# Editing a minibinder against a bacterial DUF2267 protein

The target, a bacterial DUF2267 domain-containing protein: MDELIKTVVSKTNLSEESVKKVIDEVVAFLKEKLPPPLAGQVDNMFKMIDQNNDGNIVDDLKKGLGSLFGGN

The starting design, a 73-residue minibinder: NPSKREMAKVLKYSAPLMIAEVRKLKEKGEENSPEKKVLKHLLRLIADQLREIGVGGEAEEAADAIDRFLEEQ

The site is largely helical and hydrophobic. The binder's first helix lies against target Phe29, Leu30, Leu34, Leu38, Met45 and Met48. Its second helix runs past target Leu4, Val8, Val22, Val26, Phe46 and Ile49, with polar target residues such as Lys11 and Thr12 alongside.

All structures and binding effects here are computational predictions, with no experimental measurements behind them. Each candidate is made from, and compared with, the current lead, which begins as the starting design. Edited positions always belong to the binder.

## E6D/L39F/D48S

Binder Leu39 rests on target Val26, while Glu6 and Asp48 have no steady contact with the target. What do aspartate at 6, phenylalanine at 39 and serine at 48 do together?

Predicted binding is much weaker, and the edits are dropped. Phe39 reaches target Val22 as well as Val26, but binder Ser14 loses target Met45. Asp6 and Ser48 remain out of contact. The ring may nudge the binder out of register, or aspartate and serine may destabilize its helices.

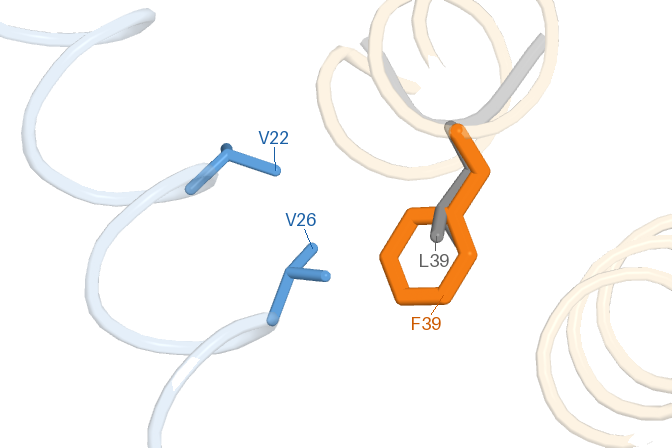
L39F near target Val22 and Val26, with the old side chain gray, the new one orange and target residues blue. In every panel, a dashed line is a polar contact in that particular model; the text follows the consensus of the predictions, so the two can differ.

## K28R/K40A/H41V

Binder His41 sits against target Val8 and Lys11, and neither Lys28 nor Lys40 steadily touches the target. How does the design fare with arginine at 28, alanine at 40 and valine at 41?

It is more likely to bind, by the model, and becomes the current lead. Val41 keeps the histidine's partners, Arg28 and Ala40 stay clear of the target, and binder Pro2 loses target Asn44. A small hydrophobic side chain may suit Val8 and the hydrocarbon stem of Lys11, though no edit can be credited alone.

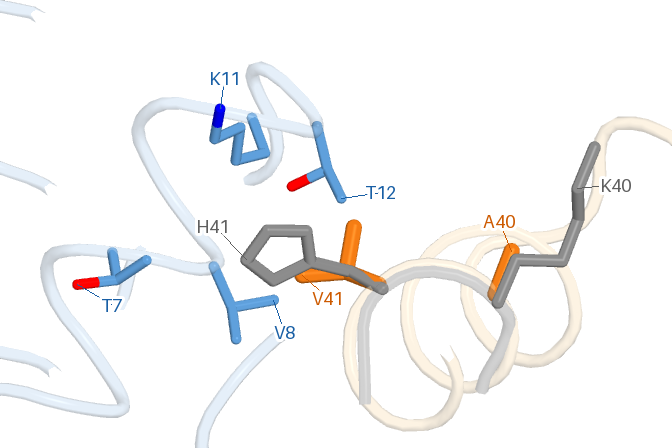
H41V and K40A with target Thr7, Val8, Lys11 and Thr12.

## L42M/L45W/Q49M

Binder Leu42 touches target Leu4, Val26 and Phe46. Leu45 meets target Ile49 and Asn53, and Gln49 lies against target Ile49 and hydrogen-bonds to Asn52. What follows from methionine at 42 and 49 with tryptophan at 45?

The set is predicted to impair binding severely and is discarded. Trp45 spreads over target Leu4, Thr7, Val8 and Ile49, while binder Met42 loses Leu4 and binder Val41 loses Val8. Met49 touches target Met48 and Ile49 without the hydrogen bond. The large indole plausibly displaces its neighbors.

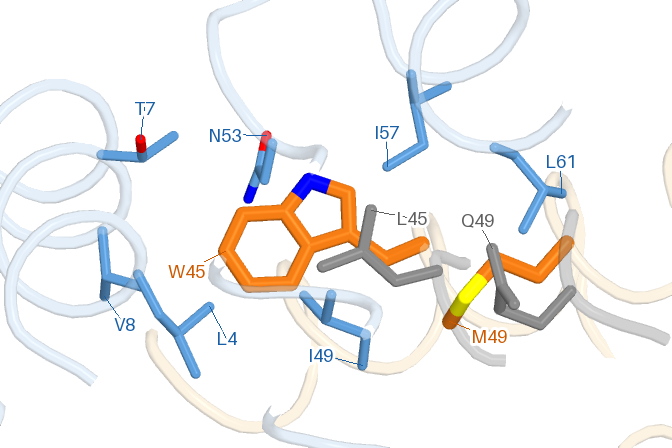
L45W and Q49M among target Leu4, Thr7, Val8, Ile49 and Asn53.

## V10E/L17V

Binder Val10 nestles among target Leu38, Gln41 and Met45, and Leu17 among target Phe29, Leu30, Lys33 and Leu34. How do glutamate at 10 and valine at 17 compare?

This candidate is less likely to bind, by the model, so the lead stands. Glu10 keeps the old partners and adds a hydrogen bond to the backbone of target Val42, but the shorter Val17 no longer reaches Leu34. That bond may not repay the cost of placing a charge in hydrophobic surroundings, and the lost packing could also matter.

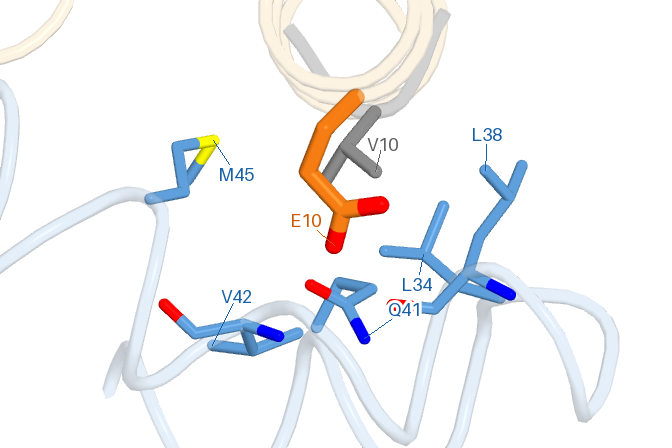
V10E beside target Leu38, Gln41, Val42 and Met45.

## Y13H/L17M/E35Q

Binder Tyr13 leans on target Leu38, and Leu17 fills the patch from target Phe29 to Leu34. Glu35 touches target Val22, close to the like-charged Glu25. What happens with histidine at 13, methionine at 17 and glutamine at 35?

Predicted binding is about the same, and the lead is kept. Each new side chain retains its predecessor's packing partners. Methionine seems long and hydrophobic enough to stand in for leucine, and removing the charge near Glu25 brings no evident gain in this combination.

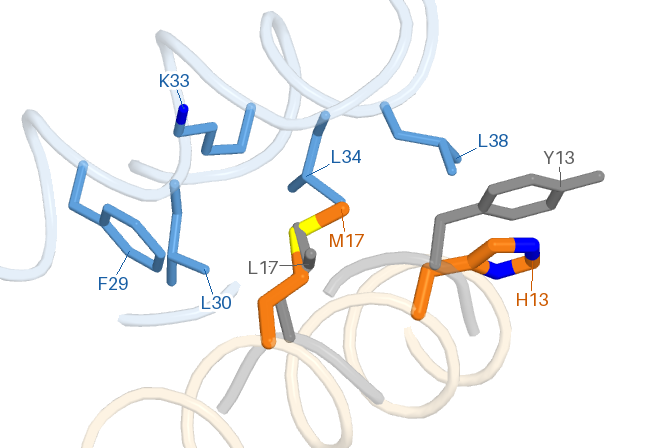
L17M and Y13H with target Phe29, Leu30, Lys33, Leu34 and Leu38.

## L11R/Y13W/K37E

Binder Leu11 lies on target Met45 and Met48, Tyr13 on target Leu38, and Lys37 on target Thr12. What is the effect of arginine at 11, tryptophan at 13 and glutamate at 37?

The combination is predicted to be very harmful and is left behind. The model cannot place this binder reliably, so there are no new contacts to read. Arginine against the methionines is a chemical suspect, but the bulkier ring or the charge reversal could contribute.

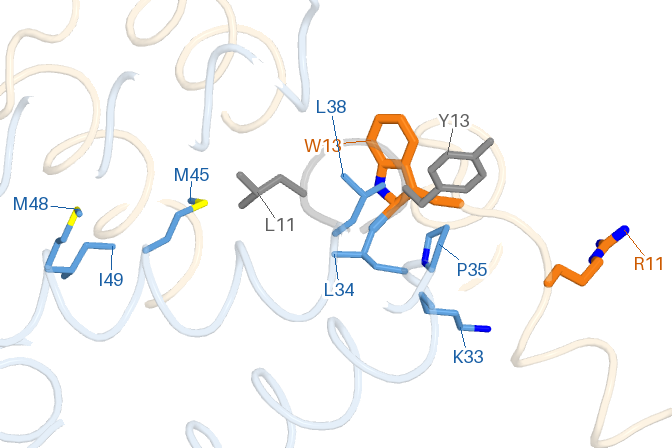
Y13W and L11R with target Leu34, Leu38, Met45 and Met48.

## S14A/L17Q/V38L

Binder Ser14 touches target Leu30 and Met45, Leu17 covers the patch around target Phe29, and Val38 meets target Val8 and Val22. Where do alanine at 14, glutamine at 17 and leucine at 38 take the design?

By the model, it is far less likely to bind, and the lead is unchanged. Its position on the target is uncertain, leaving only chemistry as a guide. Polar glutamine may suit that patch poorly, unlike methionine, and leucine may crowd the target's valines.

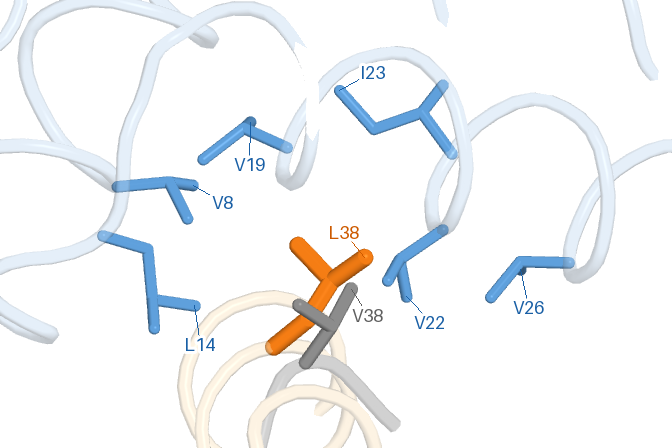
V38L among target Val8, Leu14, Val19, Val22 and Val26.

## E6I

Binder Glu6 has no steady partner on the target. What does isoleucine do here?

The edit is predicted to be harmless but brings no clear benefit, so it is not adopted. Ile6 now touches target Gln41. A contact with a polar residue at the rim probably buries too little hydrophobic surface to matter much.

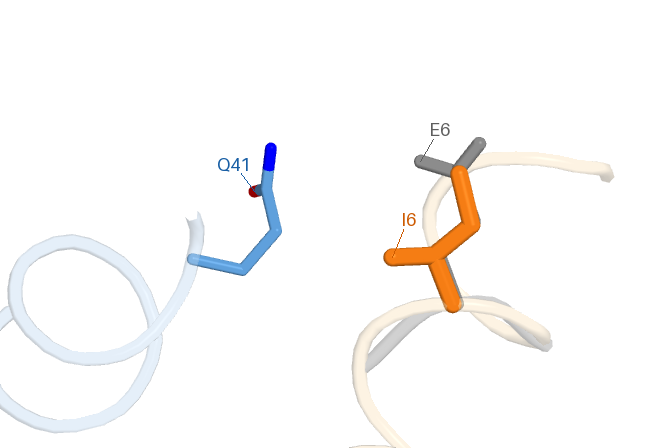
E6I next to target Gln41.

## E6I/K12R

Like Glu6, binder Lys12 makes no lasting contact with the target. What if isoleucine at 6 comes with arginine at 12?

Predicted binding is stronger, and both edits enter the current lead. Ile6 again touches target Gln41, while Arg12 finds no steady partner. Since E6I alone made little difference, the gain appears to need K12R, by itself or in combination. The contacts do not explain why.

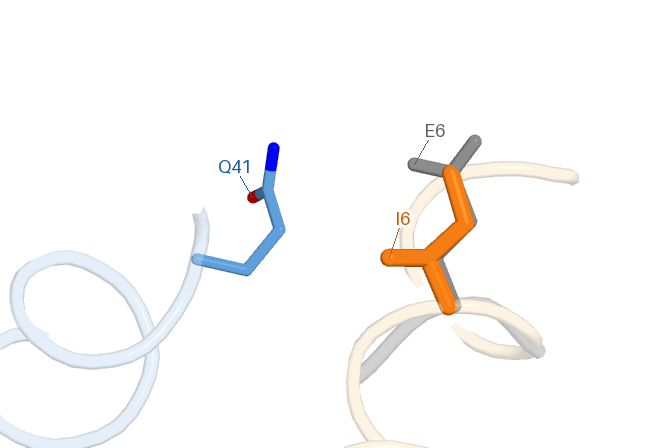
E6I with target Gln41, in the candidate that also carries K12R.

## K36Y

Binder Lys36, on the second helix, is not in steady contact with the target. How does tyrosine compare?

K36Y is predicted to be helpful and is carried forward. Tyr36 makes no steady contact either, but nearby binder Val38 picks up target Val19. The effect may be indirect, through a small change in how the helix sits.

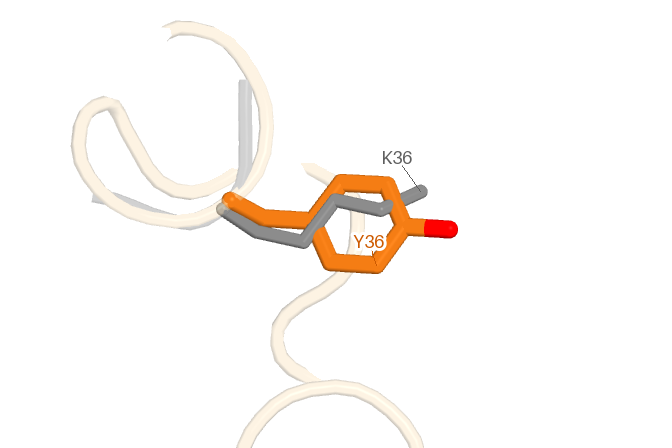
K36Y, with no target residue close enough to be drawn.

## V41P

Binder Val41 touches target Val8 and Lys11. What comes of putting proline in its place?

The edit is predicted to impair binding and is rejected. Pro41 keeps Lys11 but loses Val8, and binder Leu39 comes away from target Val26. Proline cannot donate a backbone hydrogen bond, so it probably distorts the helix that presents these side chains.

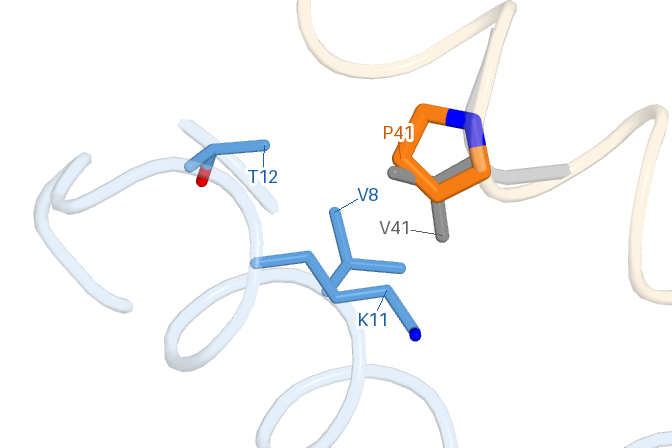
V41P near target Val8, Lys11 and Thr12.

## P34W/Q49F

Binder Pro34 rests on target Leu14, and in the current lead Gln49 lies against target Met48 and Ile49. How do tryptophan at 34 and phenylalanine at 49 fare?

The model makes this candidate much less likely to bind, and neither edit is kept. Trp34 adds target Ser18 and Phe49 adds target Asn52. However, binder Leu11 loses target Met48, Ser14 loses target Met45, and Leu45 trades target Ile49 for Thr7. The rings may gain peripheral contacts by levering the central ones apart.

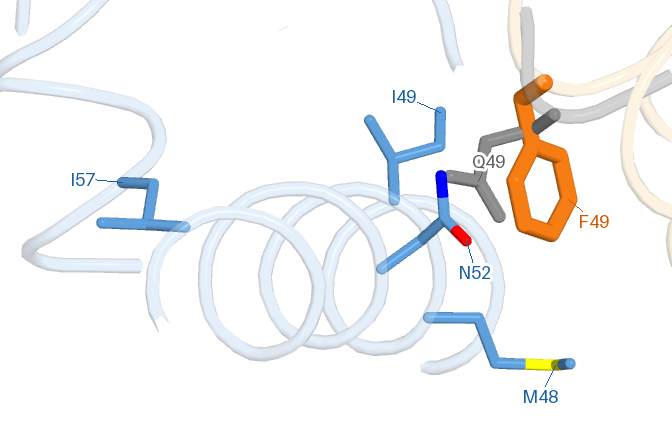
Q49F with target Met48, Ile49, Asn52 and Ile57.

## K37Y

Binder Lys37 lies against target Thr12. What does tyrosine change at this position?

Predicted binding is far weaker, so lysine stays. Tyr37 keeps Thr12 and, along with binder Val41, meets target Phe69, while binder Tyr36 touches target Leu68. These contacts near the target's C-terminus suggest a rearranged, less favorable complex, although they do not explain the size of the loss.

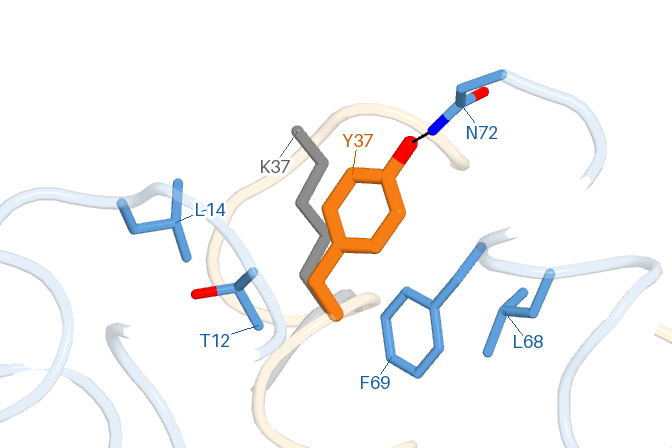
K37Y with target Thr12, Leu14, Leu68 and Phe69, the old binder laid onto the new pose.

## M7I

Binder Met7 lies across target Asn44, Met45 and Met48. How does the branched isoleucine compare?

The model sees no real change in binding, and Met7 is retained. Ile7 has the same partners, while binder Val10 gains target Val42 and binder Leu11 loses target Met48. Hydrophobic character seems to matter more here than exact shape.

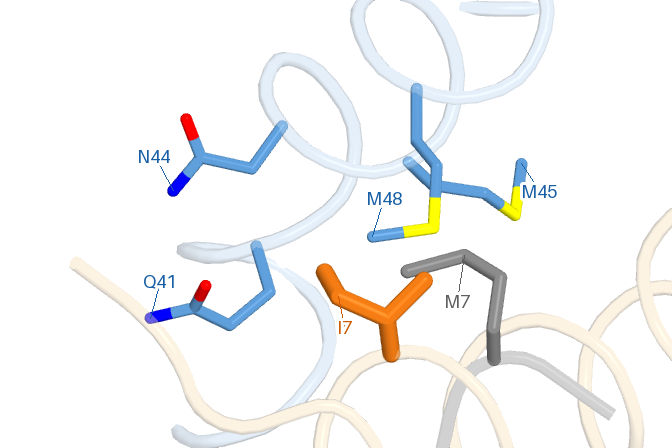
M7I against target Gln41, Asn44, Met45 and Met48.

## K37R

Binder Lys37 still has target Thr12 as its partner. What happens with arginine?

The swap is predicted to be harmless, with no gain to carry forward. Arg37 touches target Thr12 and Leu14 and hydrogen-bonds to the Thr12 backbone, while binder Glu35 loses target Val22. A long, flexible, positive side chain appears to suit this edge, where an exposed hydrogen bond may add little.

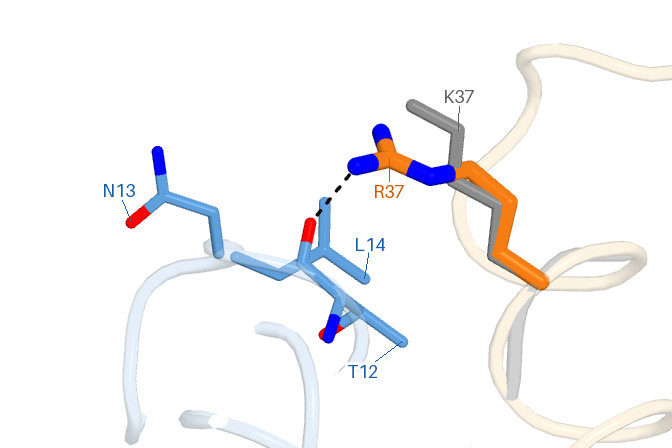
K37R with target Thr12, Asn13 and Leu14, the old binder laid onto the new pose.

## E52A

Binder Glu52 has no steady contact with the target. What does trimming it to alanine do?

Predicted binding stays much as it was, and so does the lead. Ala52 is also out of contact, which suggests that the interface makes little use of this side chain.

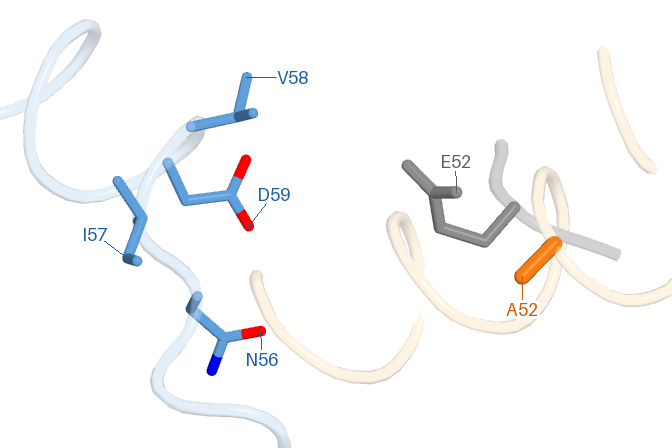
E52A with target Asn56, Ile57, Val58 and Asp59.

## M7D/K9F/I53W

Binder Met7 covers target Asn44, Met45 and Met48, Lys9 touches target Leu38, and Ile53 touches target Met48. What results from aspartate at 7, phenylalanine at 9 and tryptophan at 53?

Together they are predicted to be strongly harmful and are set aside. Asp7 hydrogen-bonds to Asn44 but gives up the methionines. Phe9 and Trp53 keep the old partners, binder Leu11 and Gln49 both lose target Met48, and binder Leu45 gains target Thr7. Lost hydrophobic cover is a likely cause, consistent with isoleucine being tolerated at 7, though the rings may share the blame.

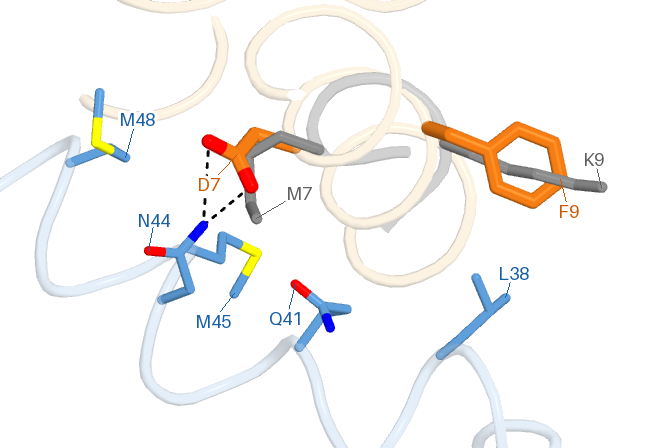
M7D and K9F with target Leu38, Gln41, Asn44, Met45 and Met48.

## E52A/I53L

Binder Glu52 has no steady partner, and Ile53 rests on target Met48. What do alanine at 52 and leucine at 53 do as a pair?

By the model, the candidate is about as likely to bind as the lead, which remains in place. Ala52 makes no steady contact and Leu53 only grazes Met48, so close packing from position 53 appears dispensable.

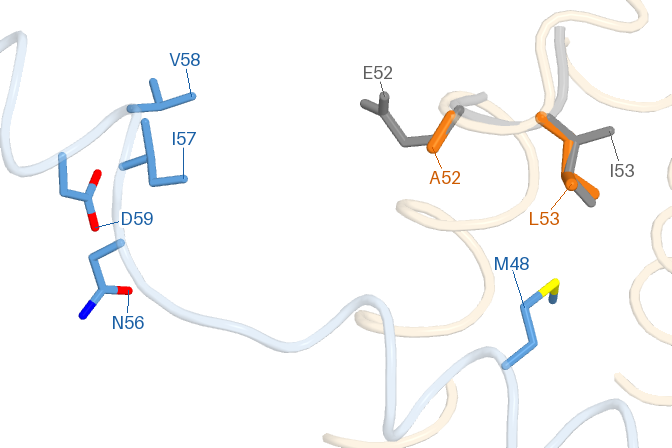
E52A and I53L with target Met48, Asn56, Ile57 and Asp59.

## The final design and what the target favors

The best design overall carries E6I, K12R, K28R, K36Y, K40A and H41V: NPSKRIMAKVLRYSAPLMIAEVRKLKERGEENSPEYKVLAVLLRLIADQLREIGVGGEAEEAADAIDRFLEEQ

Its modelled interface is confident, and its predicted binding is much stronger than that of the starting design.

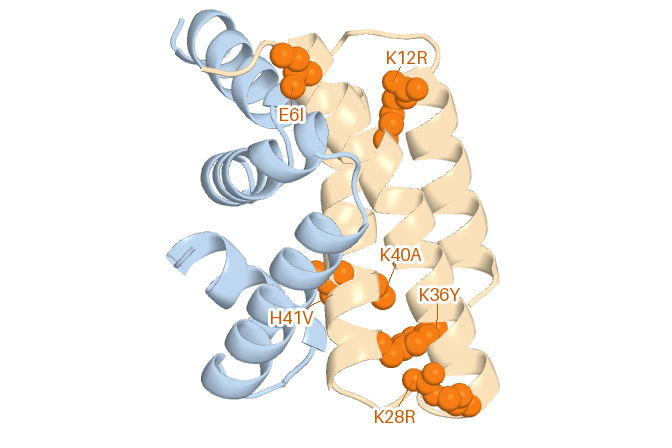
The final complex, with the target pale blue, the binder pale orange and side chains that differ from the start as orange spheres.

The predictions favor a continuous strip of small to medium hydrophobic side chains. On the binder's first helix, Met7, Val10 and Leu11 cover the region around target Met45 and Met48, with isoleucine also acceptable at 7. Small Ser14 fits against target Leu30 and Met45, and position 17 suits leucine or methionine against target Phe29, Leu30 and Leu34.

On the second helix, binder Val38, Leu39, Val41, Leu42 and Leu45 meet the surface formed by target Leu4, Val8, Val22, Val26, Phe46 and Ile49. Binder position 37 favors lysine or arginine beside target Thr12. Positions outside the interface deserve attention too, as Tyr36 and probably Arg12 improve predicted binding without steady target contacts.

The predictions argue against proline at binder position 41 and tyrosine at 37. With less certainty, because the edits came in groups, they disfavor charge at 7, 10 and 11, a short or polar residue at 17, and large rings at 34, 39, 45 and 49. In these models, keeping the hydrophobic strip seated appears to matter more than adding a contact or a hydrogen bond.